# Fitting a nanobody around a tryptophan on an HNH endonuclease

A tryptophan in a surface loop was the most distinctive residue of this site on an HNH endonuclease from Burkholderiaceae. The site also included a β-strand and some helical surface, and the binder was a 125-residue nanobody.

Target sequence: MGGLRRYAIFRVTTKGRGDVWMRVAESERQRSVVEVDAKRFLDAWRGPKSSHPEIAHLDKAGWKNDYKFHQAEDGFRPGWSNPVPLAEVNAGYWIDGVQDQHITASGRFVRWIWRAFPRRTPTALEPERQPYISFTNGITRTIWLLVAGAERFPVTCGSDDAAILHHFVGTADSVPCPVSNLVPDIGHIERLEQNRAFHEKLEAHGLPVWLA

Starting nanobody: EVQLVESGGGLVQPGGSLRLSCAASGFTFSNSYDYWVRQAPGKGLEWVSEIDSSSGTTKYPQSVRGRFTISRDNAKNTLYLQMNSLRPEDTAVYYCAKRDYVKVGNIYVVVEEVRGQGTLVTVSS

All structures and binding changes here were computer predictions, with nothing measured at the bench. Numbering runs sequentially along each chain, without an antibody scheme.

At the start, that tryptophan, target W80, touched binder Y33, R99, Y101 and Y108, while CDR3 formed backbone hydrogen bonds with target Y7, I9 and R11. Each mutant was built from and compared with the template, meaning the best nanobody so far.

## 1. Y33M

In CDR1, Y33 rested against target W80. Replacing it with methionine was expected to enhance affinity, and the mutant became the template. M33 kept that contact, while binder F29 and V111 picked up target H199 and F198, respectively. A flexible hydrophobic chain probably fitted beside the indole more easily than a rigid ring.

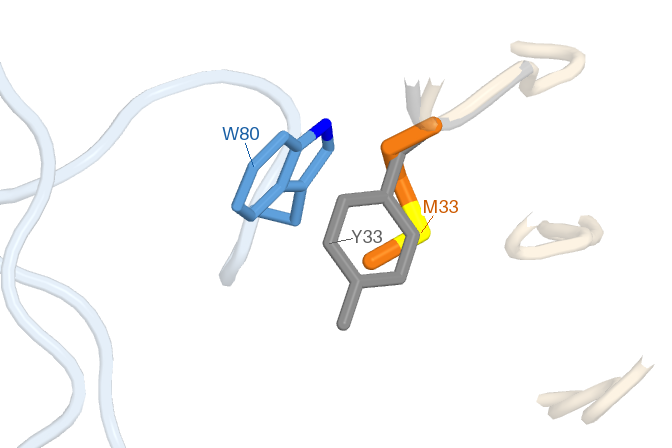
Y33M beside target W80, with the old side chain overlaid in gray, the new one in orange and the target in blue. The close-ups each come from a single predicted structure, whose polar contacts are dashed; a bond that most other predictions lack is treated as absent in the text.

## 2. V111Y

V111 in CDR3 lay against target F198 and H199. Tyrosine here was expected to reduce affinity and was dropped. The binder shifted, Y111 only grazed target L4, R6 and L192, and binder F29 left target H199. The ring may have been too large for the valine's space.

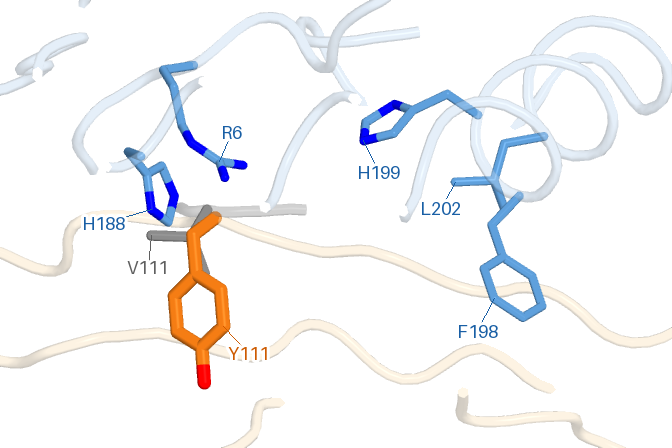
V111Y with target R6, F198 and H199.

## 3. V109M

Also in CDR3, V109 touched target L182. Methionine was expected to leave affinity about unchanged, so the template kept valine. M109 met the same leucine and binder V111 lost target F198, so the extra length apparently brought no net benefit.

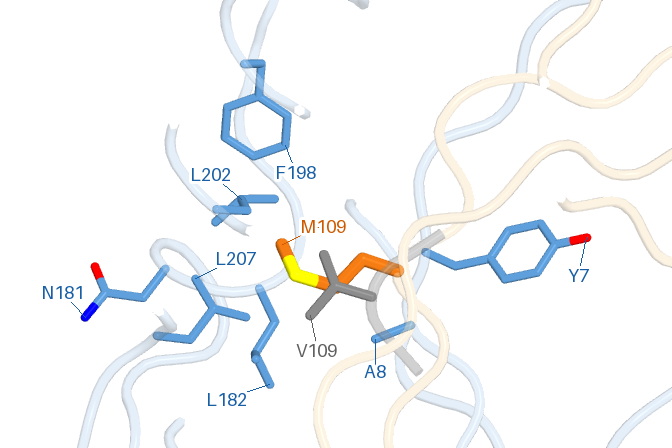
V109M with target Y7, L182 and F198.

## 4. F29S

The ring of CDR1 residue F29 leaned on target H199. The serine mutant was expected to reduce affinity and was set aside. S29 found no lasting partner and the binder moved. Binder E50 gained contacts with target W80 and S81, but these seemingly could not repay the lost aromatic packing.

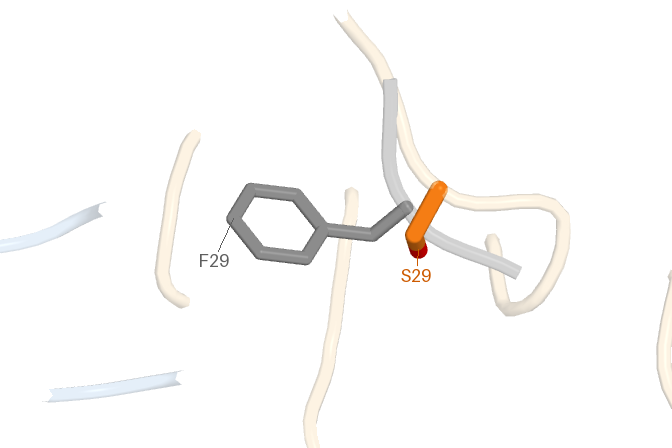
F29S in an overlay, with no target residue near enough to draw.

## 5. R99S and N106Y

Both mutations fell in CDR3. R99 had hydrogen-bonded to target Y7 and the backbone of W80 and S81, while N106 bonded to target R11. Together they were expected to enhance affinity, and both were carried forward.

S99 touched and hydrogen-bonded to target W80. Y106 kept the backbone bond to target R11 and spread over F10, R11 and E35. Binder M33 reached target W21, and binder E50 bonded to target W21 and the W80 backbone. Removing the arginine may have let the nanobody settle around both tryptophans while the tyrosine added packing, but neither mutation was tested alone.

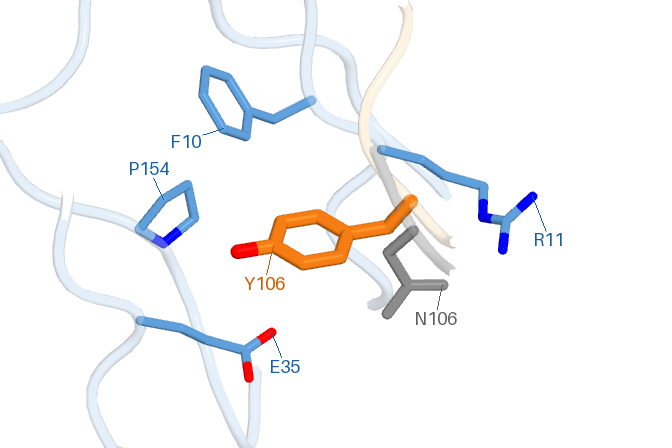
N106Y with target F10, R11 and E35.

## 6. Y108N

Y108 of CDR3 paired with the backbone of target I9, contacted I9, W21 and W80, and hydrogen-bonded to target R11. Asparagine was expected to reduce affinity sharply, so tyrosine stayed. The mutant could not be placed reliably on the target. A small amide presumably could not span the hydrophobic surface between strand and loop.

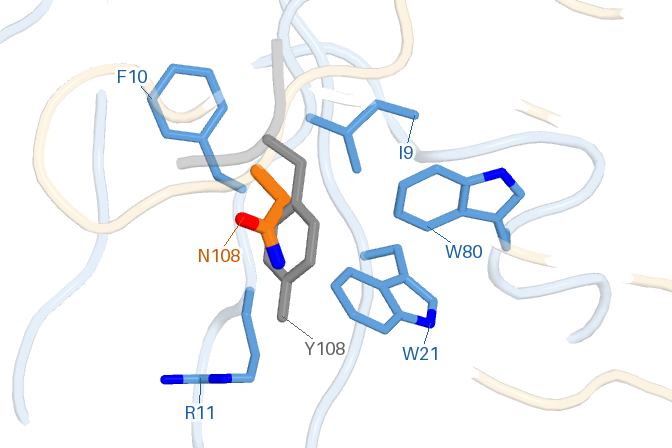
Y108N overlaid on the template, with target I9, R11, W21 and W80.

## 7. V110Y

Binder V110 joined backbones with target Y7 and tucked against I9 and W80. A large reduction in affinity was expected from tyrosine, and it was discarded. The backbone bond survived, but the ring lay on target F198 in a shifted complex, and binder E50 lost its bonds to the tryptophans. This position probably had room only for a compact side chain.

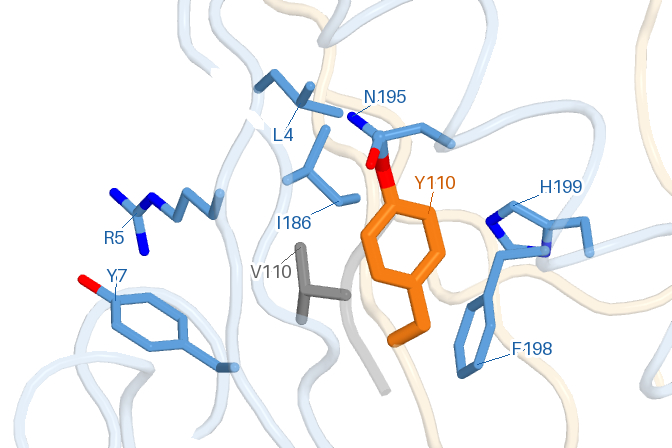
V110Y with target L4, Y7 and F198.

## 8. Y35N

Y35 in CDR1 covered target W80 and S81. Shortening it to asparagine was expected to reduce affinity, leaving the template unchanged. N35 scarcely reached the tryptophan, and binder Y108 lost its hydrogen bond to target R11. The ring's reach seemed necessary for contact with this loop.

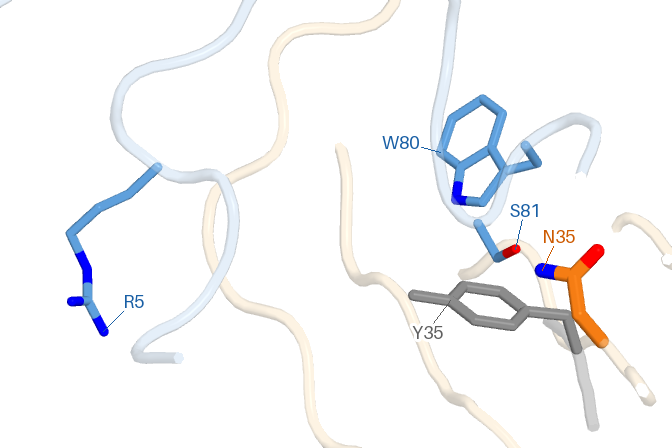
Y35N with target R5, W80 and S81.

## 9. F27E and E50N

F27 in CDR1 lay against target R196, and E50 in CDR2 bonded to target W21 and the W80 backbone. This pair was expected to reduce affinity greatly, and neither mutation was kept. E27 formed no stable contact, despite being opposite in charge to the arginine, and N50 only brushed target W80. A new salt bridge from binder K59 to target D19 evidently did not compensate. Either mutation could have been responsible.

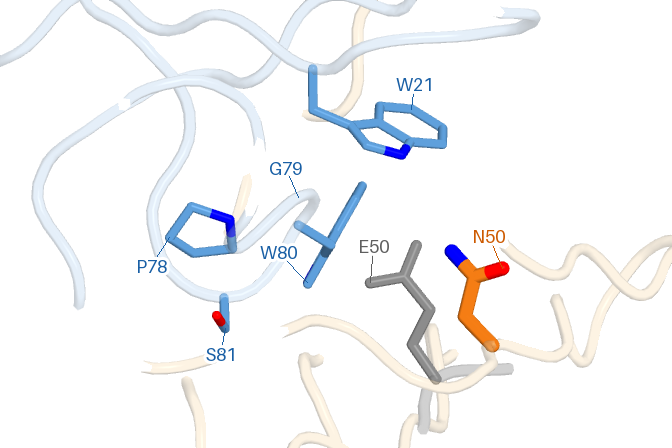
E50N with target W21, W80 and S81.

## 10. K59F and E112K

K59 in CDR2 hydrogen-bonded to the backbone of target D19, while E112 in CDR3 sat near the similarly charged target E193. The double mutant was expected to reduce affinity substantially and was rejected. F59 leaned on target R11, which lost its bond to binder Y108, and K112 made only glancing contact with target G3 and E193. The charge reversal thus yielded no salt bridge, though its effect could not be separated from that of K59F.

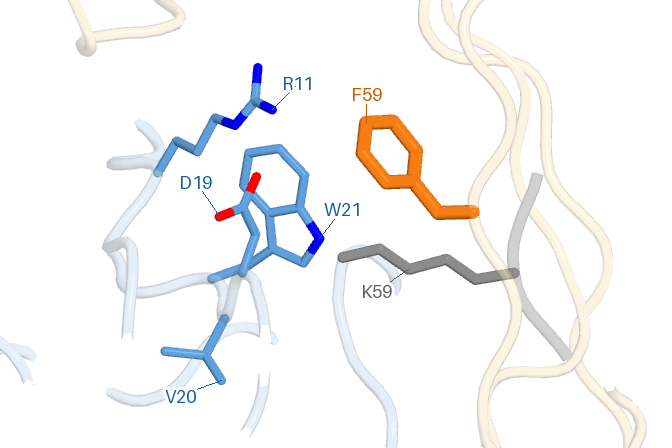
K59F with target R11, D19 and W21.

## 11. E112F

Here binder E112, the neighbor of target E193, was changed alone. Phenylalanine was expected to reduce affinity severely, so glutamate remained. No dependable binding arrangement emerged. The contacts did not explain this result, since removing an apparent repulsion might have been thought helpful.

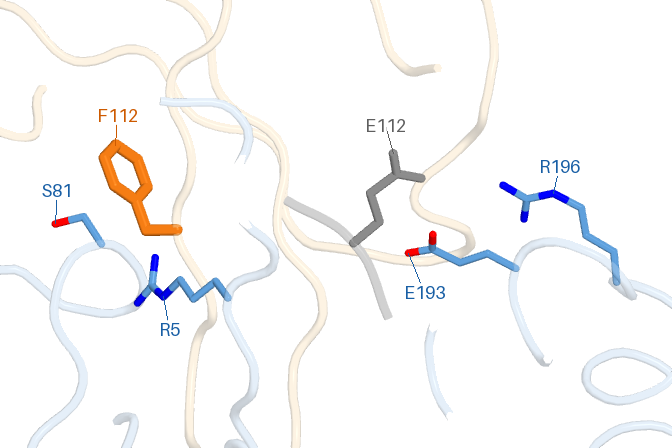
E112F overlaid on the template, with target R5, E193 and R196.

## 12. F27Y and V109K

Binder F27 contacted target R196, and V109 by now only skimmed target Y7 and L182. These mutations were expected to reduce affinity steeply and went no further. The binder shifted and Y27 held no steady contact. K109 paired with the backbone of target I9 but brought its positive charge close to target R11. Repulsion was a plausible cause, although F27Y may have contributed.

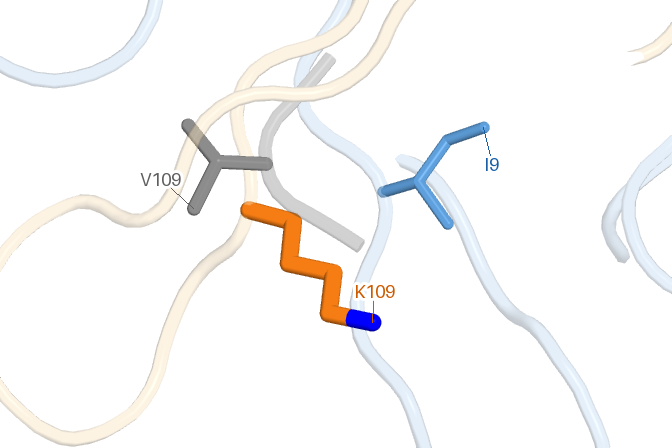
V109K in an overlay with target I9.

## 13. V109M

Methionine was tried again in place of binder V109, with its faint contacts to target Y7 and L182. This time it was expected to enhance affinity, and it entered the template. M109 reached target L182, P208 and W210, a hydrophobic patch suited to a long nonpolar chain. The template had acquired S99 and Y106 since mutant 3, which probably left a gap that valine filled poorly.

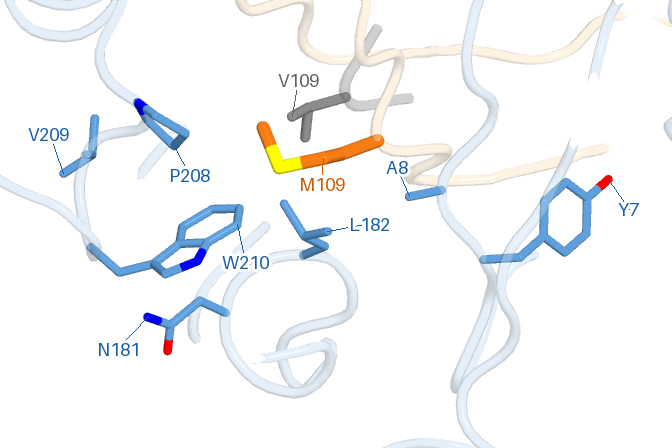
V109M with target L182, P208 and W210.

## 14. D52E

D52 in CDR2 had no consistent partner on the target. Lengthening it to glutamate was expected to enhance affinity, and the mutation was retained. E52 formed a salt bridge with target R11, binder W47 gained target G79, and binder E50 and Y101 settled against target W80. One extra methylene likely brought the same charge within reach of the arginine.

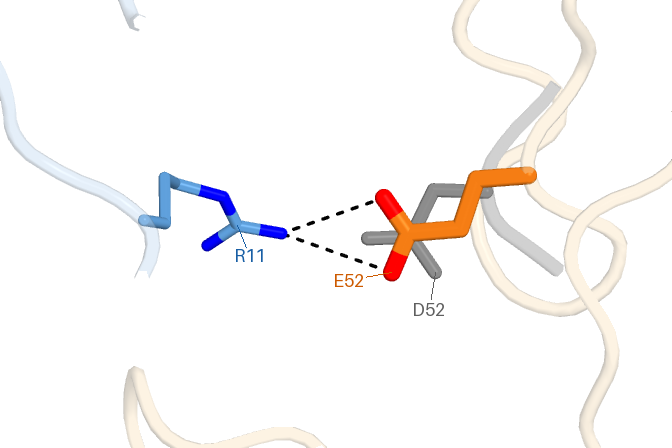
D52E with target R11.

## 15. S99R and K103Q

In CDR3, S99 touched and hydrogen-bonded to target W80, while K103 lay near the positive target R11. The combination was expected to reduce affinity heavily, and the template stood. Q103 hardly met that arginine. R99 recovered its former bonds to target Y7, W80 and S81, but the binder moved, separating its Y35 from target W80 and breaking the bond from its E50 to target W21. As in mutant 5, this suggested that a bulky residue 99 disturbed its neighbors, though the second mutation again prevented a firm assignment.

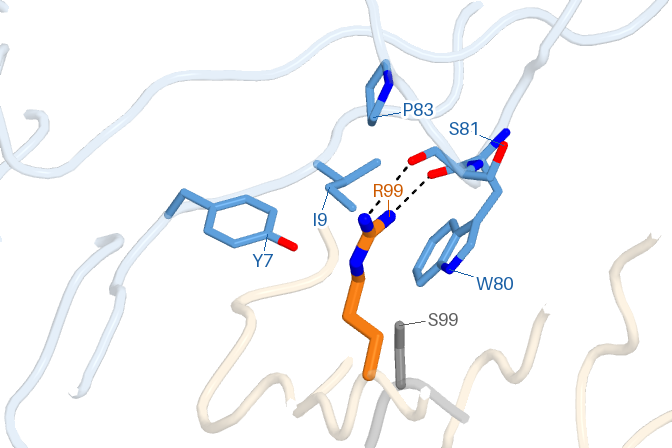
S99R with target Y7, I9, W80 and S81.

## 16. M33Y

Binder M33 now contacted both target W21 and W80. Restoring the original tyrosine was expected to reduce affinity by a wide margin, so methionine stayed. The mutant had no trustworthy placement on the target. In agreement with mutant 1, the ring probably fitted less well, especially with a second tryptophan alongside.

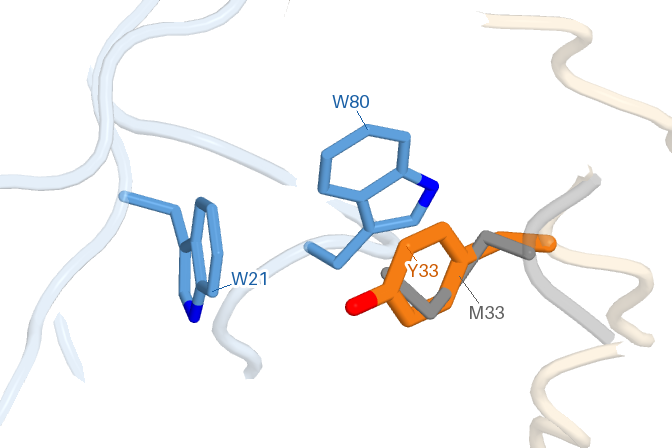
M33Y overlaid on the template, with target W21 and W80.

## What this target wanted from a binder

The best design was mutant 14, which carried Y33M, D52E, R99S, N106Y and V109M. Its interface was predicted with confidence, and its expected affinity was far above that of the start.

Final nanobody: EVQLVESGGGLVQPGGSLRLSCAASGFTFSNSMDYWVRQAPGKGLEWVSEIESSSGTTKYPQSVRGRFTISRDNAKNTLYLQMNSLRPEDTAVYYCAKSDYVKVGYIYMVVEEVRGQGTLVTVSS

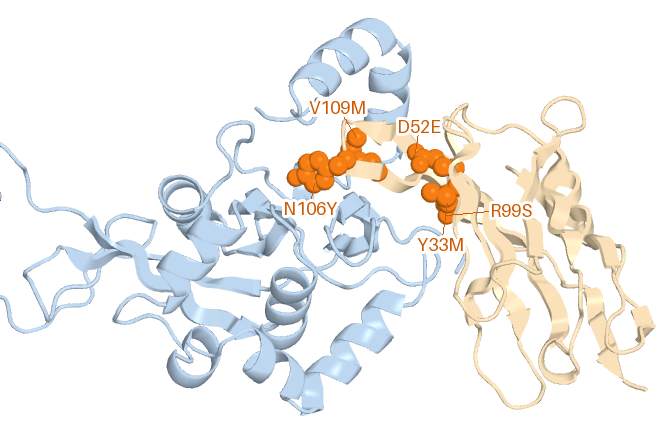
The final complex, with the target in pale blue, the binder in pale orange and the mutated side chains as orange spheres.

The predictions favored a CDR3 whose backbone paired with target Y7, I9 and R11 through binder positions 110, 108 and 106, with a compact valine at 110 and a tyrosine at 108. Around target W21 and W80, they favored flexible methionine at binder position 33, an aromatic ring at 35 and probably glutamate at 50. Small S99 and aromatic Y106 were supported only as a pair. Reach also mattered on the binder, with glutamate at 52 meeting target R11 and, once that pair was present, methionine at 109 meeting target L182.

On the binder, the predictions disfavored tyrosine at 33, 110 or 111, small polar replacements for the rings at 29, 35 or 108, and phenylalanine at 112. Arginine at 99 and lysine at 109 also looked unfavorable, although that evidence came only from double mutants.